Substitutions in a nanobody modelled against a uracil-DNA glycosylase-like protein

A tyrosine one residue from the C-terminus marked the end of a helix rich in aromatic and charged side chains. This site belonged to the target, a uracil-DNA glycosylase-like domain-containing protein from Gammaproteobacteria, and the binder was a 117-residue nanobody (VHH). Structures and outcomes alike were computed, with the effects of substitutions inferred from modelled complexes rather than measured.

Target sequence: MQIIKCKVCKETVSHHKLLIKKYPDYHCKPVNSSGNIKAKIALIGLAPGLHGANKTGVPFTSDFSGVVIRKILYKLHLQDIFITNAVRCYPKNNKPSSTMINNCQKHTKREFKSLSNLRVVVCLGTIAYYQVLKLYNIDRKKHKFYHGKVTHLDTQTTLIASYHCSKLNFNTHKINLVMLEDIFYKAKEVMYYE

Starting nanobody: DVQLVESGGGVVQPGGSLRLSCVASGYTDSRFSAGWYRQAPGKEREKVAHIGLTGRATYADSAKGRFTISRDESKNTVYLQMNSLRPEDTAAYYCRAIDLADSEEYWGQGTLVTVSS

The two are predicted to dock like this:
């Protein structure tokens, strides 16, 4: 089933219908993952932003987080990676419910089965981080989140945790550009040199 | 210009220990993976140990259990602790660094380790 046709979250479907009236040129549908299924790195964010992926239909585009991520990917020559979000629909007030997170888990599970060359998963924020731990049947109580945490998911795949690159986190100094770049330097090393 | 300077080599009896150091300078933004290689007379250079940004260390079979690689980011220094040294460990030891931004490779000049009674 294509992600773009998913209607499981009824409140979200209704919300998209209201949004398309206000923004007729916006995507306002579930956002497909982007990138090559043969990629060695997957990047998982939180959810589409109202004027970001909800507008464009492409993850990490058109908003603050998208600009920051794309700049880093370009600098480190990582443009050819798999990019998605834990939640594929724009959530009201940028706060996905536990129901939305649980309903979207199946899309991530299906996609990860297709990523046969996957070596590294970069998770931006706790929601994405714990979604991936659940996918690999890893006890979250033994693997508490912190920025920069490296977790070996299995013999092939390494998980690297990061704070989300939201404008709020930058403005409150929870993360800076150097901290975020270091996450992707670690990912690049795992992919190419480990 | 990136420069790697090894130190800590010397002459030691079998069963002894040495600690090698490799100091990196000339970086403006020091994001590198690092390793130690060695070359005995008449032999090809071989990997001894490697340490990445994730902190993962890997070792050649000949080094496992006896050697430990580590790094101190604040000093831009990589260490090789060599214990239970054997005559066959006699070699020139080289530090190798890979700049992860541009994938450029750098080598030190080497430090000599001699294990003999």
């Amino acid at each position: 089933m294509q992600i773009i046709k998913c209607k499981v979250c009824k409140e979200t479907v209704s919300h998209h219908k209201l949004l398309i009236k206000k923004y007729p040129d916006y995507h306002c549908k579930p956002v497909n993952s982007s990138g090559n299924i043969k990629a060695k790195i997957a990047l998982i964010g939180l959810a589409p932003g109202l004027h970001g992926a909800n507008k464009t239909g492409v993850p990490f585009t058109s908003d603050f987080s998208g600009v920051v991520i794309r700049k880093i990917l370009y600098k480190l020559h990582l443009q050819d990676i798999f990019i998605t979000n834990a939640v594929r629909c724009y959530p009201k007030n940028n706060k996905p419910s536990s129901t939305m997170i649980n309903n979207c888990q199946k899309h991530t599970k299906r996609e990860f089965k297709s990523l046969s060359n996957l070596r590294v998963v970069v998770c931006l924020g706790t929601i994405a981080y714990y979604q991936v731990l659940k996918l690999y049947n890893i006890d979250r109580k033994k693997h508490k989140f912190y920025h920069g945490k490296v977790t070996h998911l299995d013999t092939q795949t390494t998980l690297i945790a990061s704070y989300h690159c939201s404008k709020l986190n930058f403005n409150t100094h929870k993360i800076n550009l150097v901290m975020l770049e270091d996450i992707f330097y670690k990912a690049k090393e795992v992919m190419y040199y480990e | 210009d990136v420069q790697l300077v090894e130190s800590g080599g010397g002459v030691v009896q079998p069963g002894g220990s040495l600690r090698l150091s490799c100091v990196a300078s000339g970086y403006t933004d020091s994001r590198f993976s690092a390793g130690w290689y060695r070359q005995a007379p008449g032999k090809e250079r071989e990997k001894v140990a490697h340490i990445g940004l994730t902190g993962r260390a890997t070792y050649a079979d000949s080094a496992k259990g006896r050697f430990t690689i580590s790094r101190d980011e604040s000093k831009n220094t990589v260490y090789l602790q060599m214990n239970s040294l054997r005559p066959e460990d006699t070699a020139a030891y080289y530090c190798r660094a890979i700049d992860l931004a541009d994938s450029e490779e750098y080598w030190g000049q080497g430090t000599l380790v001699t294990v003999s009674s």

Numbering was sequential along each chain, with no antibody scheme, and all substitutions were in the binder. The starting nanobody, which could not be placed reliably on the target, served as the first running best.

1. R to L at position 31 (CDR1), with L to F at position 53 (CDR2), ranked worse than the start. The pair removed a positive charge and enlarged a hydrophobic side chain. Neither design had a dependable placement, so no contact explained the result.

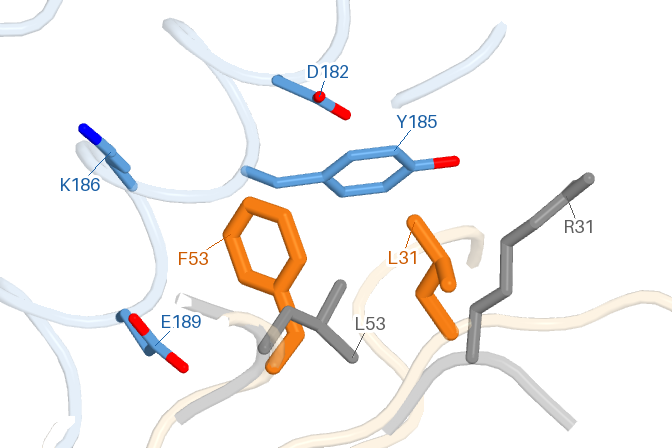
R31L and L53F near target D182, Y185, K186 and E189, with the old binder laid onto the new pose (old side chains gray, new ones orange, target residues blue). Throughout, dashed lines are the polar contacts of just the one model drawn; the text goes by what most predictions agree on, which may be fewer bonds.

2. L to H at position 53 and L to M at position 100 (CDR3) were disfavored by the calculation. One leucine became a polar ring and the other a more flexible chain, but the binding mode remained unresolved.

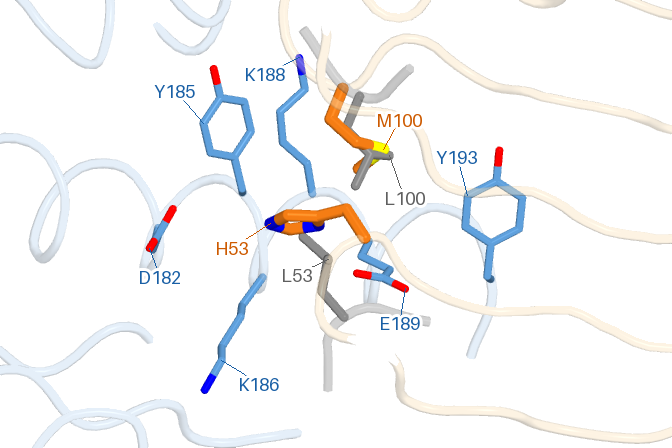
L53H and L100M with target D182, Y185, K186, K188, E189 and Y193.

3. With L to R at position 53 and I to S at position 98 (CDR3), predicted binding was weaker. Both substitutions gave up hydrophobic surface, although the placement was again too uncertain to show whether that mattered.

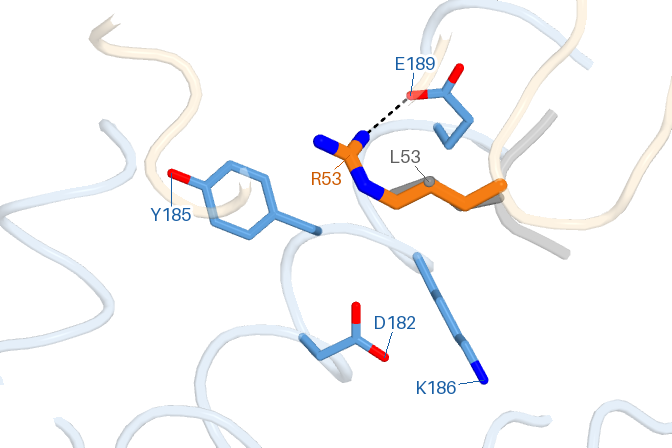
L53R with target D182, Y185, K186 and E189.

4. R to K at position 31 and S to D at position 103 (CDR3) were expected to enhance affinity. A well-defined complex appeared for the first time. Binder K31 formed a salt bridge with target D182 and lay against Y185, while binder D103 paired with target K188 and hydrogen-bonded to Y193. Complementary charges on two loops may have fixed the nanobody along the helix, though neither substitution was tested alone. This candidate became the running best.

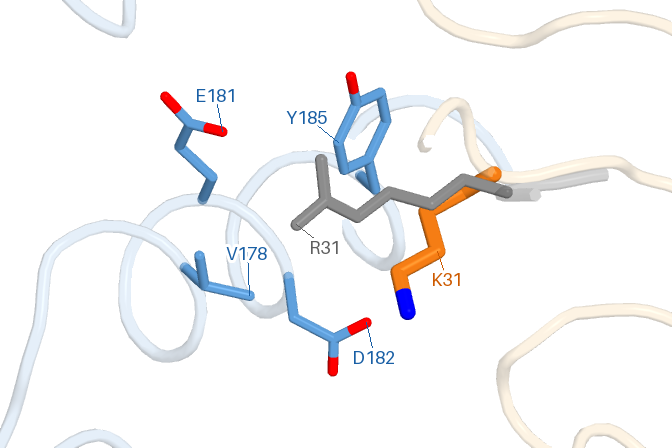
R31K with target V178, E181, D182 and Y185.

5. G to K at position 52 (CDR2), with L to V at position 53, was predicted to be deleterious. Binder G52 had only grazed target E189 and E194, whereas L53 had rested against Y185, K186 and E189 and made a backbone hydrogen bond to E189. The candidate could no longer be placed reliably. The shorter valine may have covered the helix less well, or the lysine may have disturbed the loop despite the acidic residues nearby.

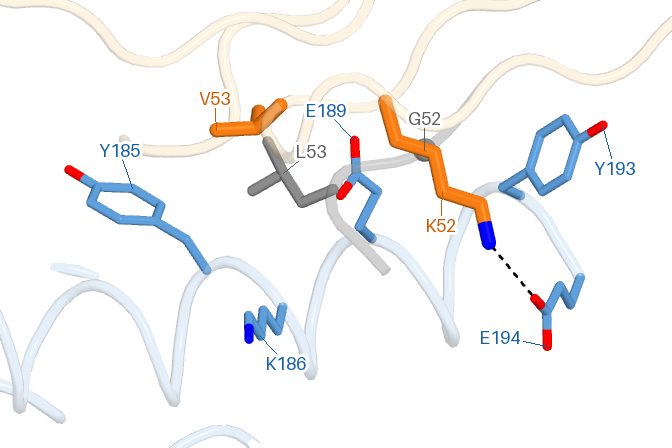
G52K and L53V with target Y185, K186, E189, Y193 and E194.

6. L to F at position 53 and T to E at position 54 (CDR2) made predicted binding far stronger. Binder F53 retained the leucine's contacts and extended its packing to target D182. Binder T54 had touched target V150 and hydrogen-bonded to E194; E54 instead formed a salt bridge with K186, although it also approached the like-charged D182. Elsewhere, binder S33 and framework Y37 gained packing against target Y193, and S33 added a backbone hydrogen bond to it, while binder A101 left Y185.

The broad ring and new charge pair plausibly seated the nanobody better. F53 had also appeared in candidate 1, so any benefit from it apparently depended on the surrounding sequence. Both substitutions entered the running best.

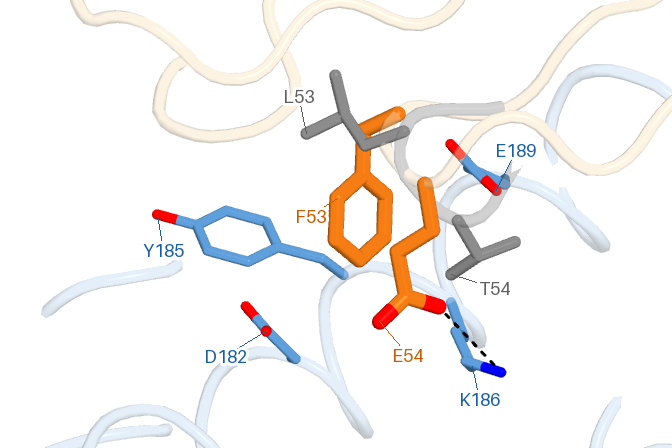
L53F and T54E with target D182, Y185, K186 and E189, the old binder laid onto the new pose.

7. S to P at position 33 (CDR1), G to S at position 52 and A to P at position 57 (CDR2) together ranked worse. Binder S33 had hydrogen-bonded to target E189. Proline, lacking a hydroxyl, lost this bond but kept the packing against E189 and Y193 and the backbone bond to Y193. Position 52 still only brushed E189, and position 57 had no persistent contact. Binder H50 gained a hydrogen bond to E189 and L100 reached Y192, but Y37 lost its packing with Y193 and F53 with E189. These mixed changes identified no single cause.

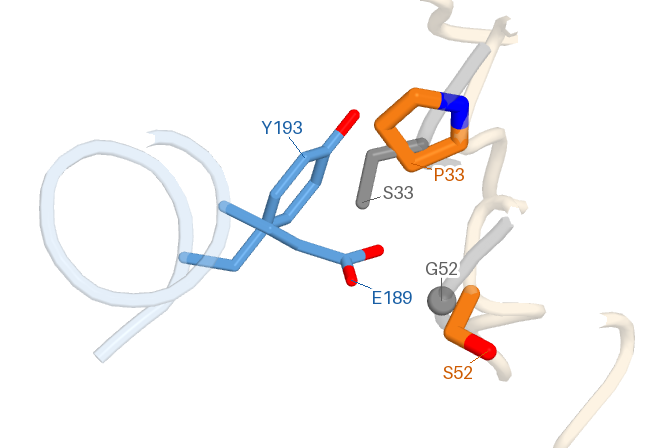
S33P and G52S with target E189 and Y193.

8. G to L at position 52, A to S at position 97 (CDR3) and L to R at position 100 were strongly disfavored by the calculation. No reliable placement survived. Binder G52 and A97 had made only marginal contact, but L100 had nestled among target Y185, K188 and E189, with a backbone hydrogen bond to K188. Arginine there may have brought positive charge too near K188, although the other substitutions could also have contributed.

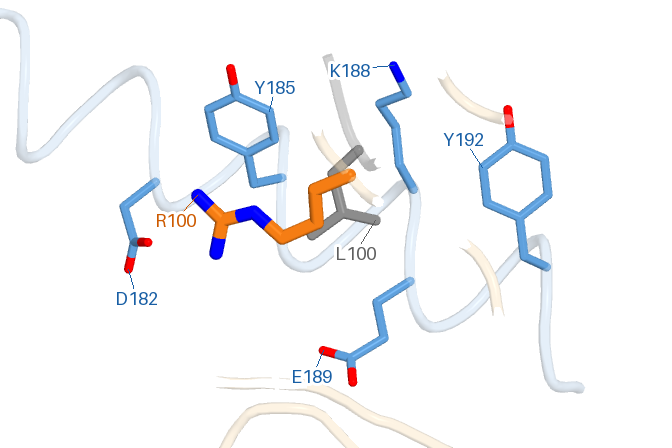
L100R with target D182, Y185, K188, E189 and Y192.

9. K to V at position 31, S to I at position 33 and A to V at position 34, all in CDR1, were expected to reduce affinity. Binder V31 still lay against target Y185 but could not form the salt bridge with D182. Binder I33 extended its packing to Y192 while losing the hydrogen bonds to E189 and Y193, and position 34 remained peripheral. Framework Y37 and K47 also lost their contacts with Y193. The added hydrophobic contact apparently did not compensate for these losses.

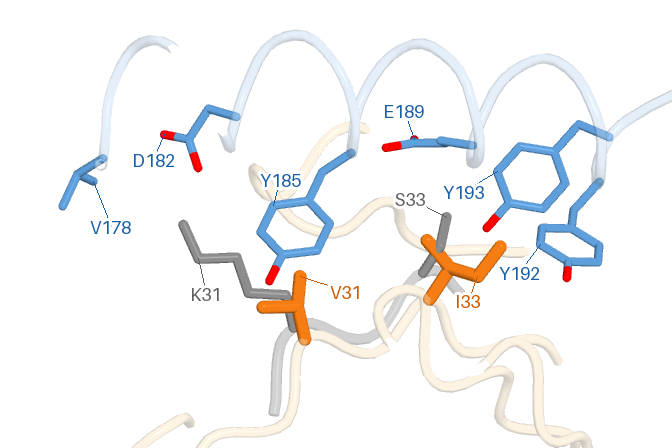
K31V and S33I with target V178, D182, Y185, E189, Y192 and Y193.

10. Predicted binding was weaker with S to P at position 33 and I to V at position 98. The side-chain hydrogen bond from position 33 to target E189 disappeared, while the smaller V98 still touched both Y192 and Y193. Binder L100 gained contact with Y192, but Y37 lost its packing with Y193, R96 its backbone bond to Y193, and H50 its packing with E189. A looser hold on the helix end was a possible explanation.

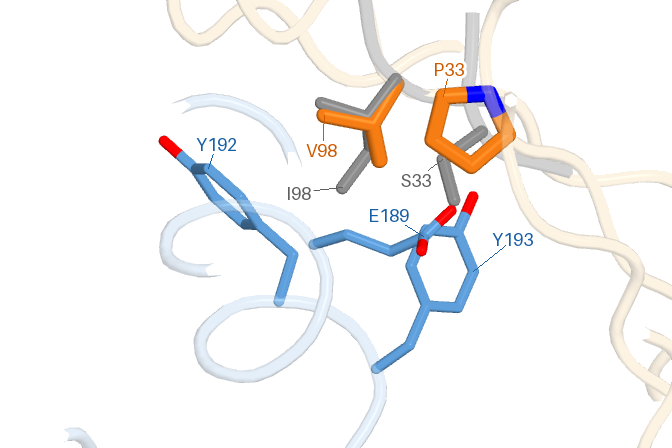
S33P and I98V with target E189, Y192 and Y193.

11. S to P at position 33, combined with E to R at position 104 (CDR3), ranked worse. Binder P33 remained against target E189 and Y193 but made neither of the serine's hydrogen bonds. Binder Y37 and K47 again disengaged from Y193. Position 104 had no lasting target contact with either charge, so any effect of the reversal was presumably indirect.

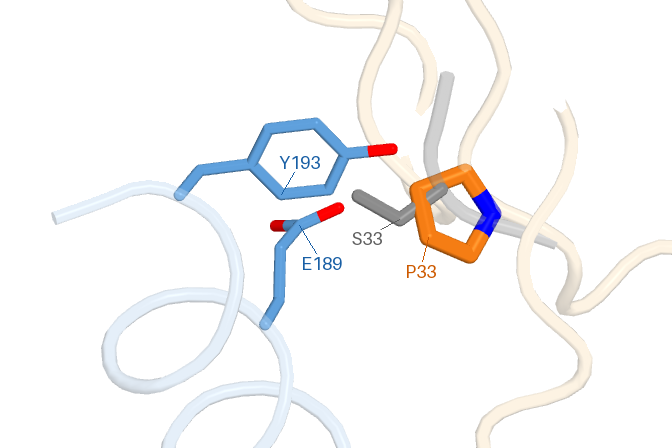
S33P with target E189 and Y193.

12. S to N at position 33 and G to L at position 52 were predicted to be highly deleterious. The defined complex was lost, including the contacts of binder S33 with target E189 and Y193. This candidate shared L52 with candidate 8, suggesting that leucine suited that position poorly, though it was never tested alone.

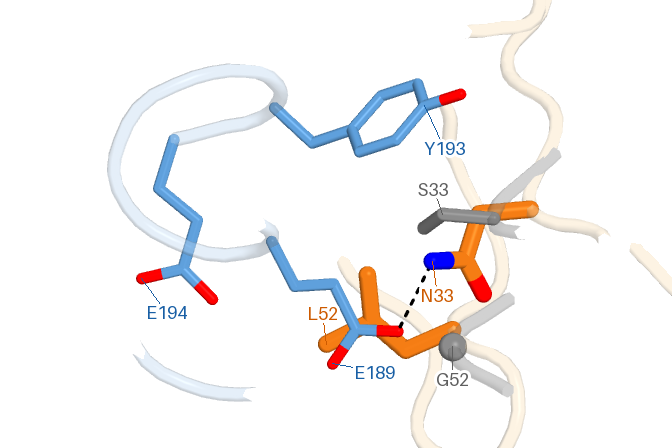
S33N and G52L with target E189, Y193 and E194.

13. S to L at position 33, with I to V at position 98, was predicted to be roughly neutral. Binder L33 exchanged the serine's hydrogen bonds for wider packing across target E189, Y192 and Y193, while V98 touched only Y192. Binder T58 reached Y193 and A101 gained a backbone bond to K188, but the salt bridge from binder R56 to target E194 was among the losses. Comparison with candidate 10 suggested that leucine suited position 33 better than proline when V98 was present. The running best was retained.

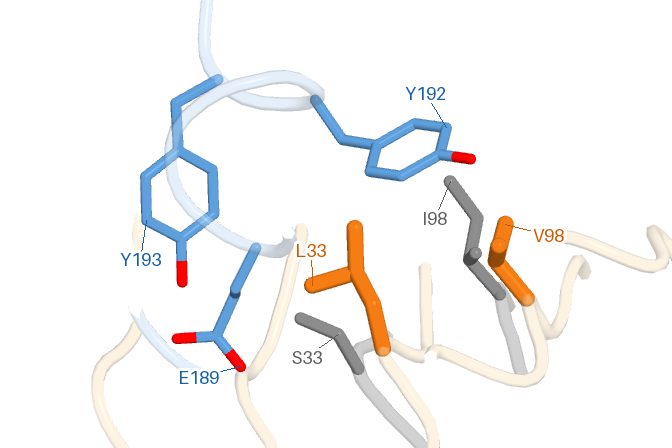
S33L and I98V with target E189, Y192 and Y193.

14. G to Y at position 52, D to S at position 102 (CDR3) and D to Y at position 103 were disfavored by the calculation. Binder Y52 packed against target E189 and Y193, so a large residue could be accommodated there, although S33 lost its contacts with E189. Position 102 stayed marginal, near target H77. Binder D103 had paired with K188 and hydrogen-bonded to Y192; Y103 instead lay against K188, M191 and Y192 and bonded to the K188 backbone. The extra aromatic packing may not have repaid the lost salt bridge and the rearrangement around E189.

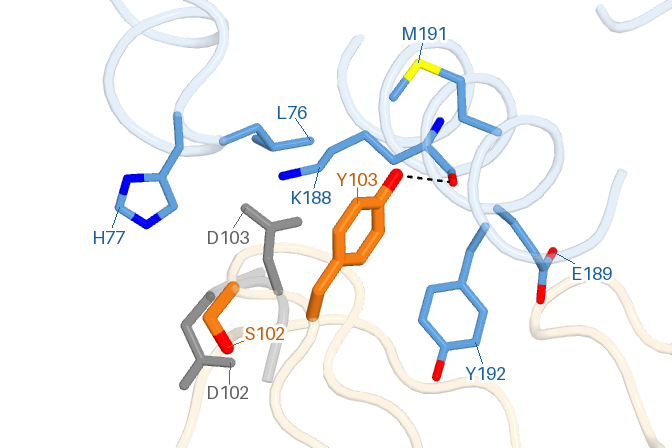
D102S and D103Y with target L76, H77, K188, E189, M191 and Y192.

15. D to S at position 29 (CDR1), S to P at position 33 and T to Y at position 58 (CDR2) ranked better. Binder T58 had barely reached target E194, whereas the longer Y58 hydrogen-bonded to K186. Position 29 had no persistent contact before or after. As in candidate 7, P33 kept its packing and backbone bond, H50 gained a hydrogen bond to E189, and L100 reached Y192. Binder F53 lost packing with E189, and R56 lost its salt bridge with E194.

Because earlier P33 candidates had all ranked worse, Y58 was a plausible source of the gain, although an indirect effect of S29 could not be excluded. All three substitutions were carried forward.

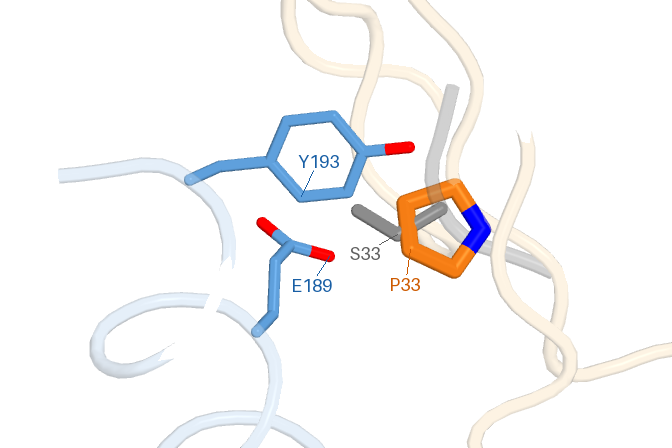
S33P with target E189 and Y193.

Candidate 15 was the best overall and ranked far better than the start, with a confidently modelled interface. It carried S29, K31, P33, F53, E54, Y58 and D103 in place of the original residues.

Final nanobody: DVQLVESGGGVVQPGGSLRLSCVASGYTSSKFPAGWYRQAPGKEREKVAHIGFEGRAYYADSAKGRFTISRDESKNTVYLQMNSLRPEDTAAYYCRAIDLADDEEYWGQGTLVTVSS

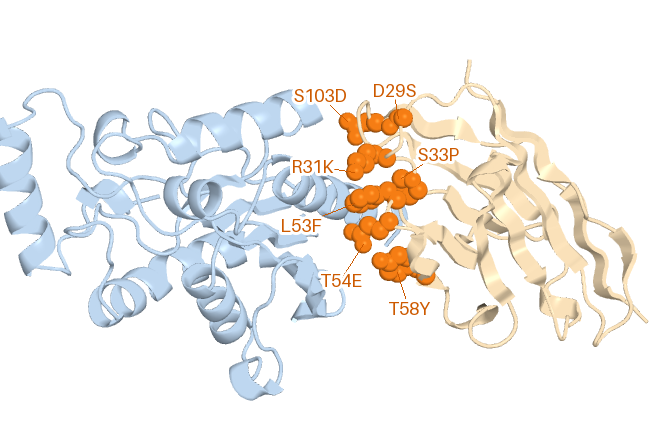
The whole final complex, with the target pale blue, the binder pale orange and side chains that differ from the start as orange spheres.

The predictions favored a binder that covered the target's C-terminal helix with nonpolar side chains and matched its charges. Binder K31 paired with target D182, and D103 with K188. Target K186 suited an acidic or hydrogen-bonding partner: E54 when first introduced, and Y58 in the final model. Aromatic F53 and aliphatic L100 covered the surface around target Y185, while H50 and the F53 backbone hydrogen-bonded to E189. Target Y192 and Y193 were held by nonpolar P33 and I98 together with Y37, K47 and R96, the last two bonding to the target backbone. Position 33 could be serine, proline or leucine, depending on the rest of the sequence.

The calculations argued against uncharged replacements at positions 31 and 103, arginine at 100, and replacing G52, especially with leucine. Each was tested only alongside other substitutions, so these cautions remained inferences.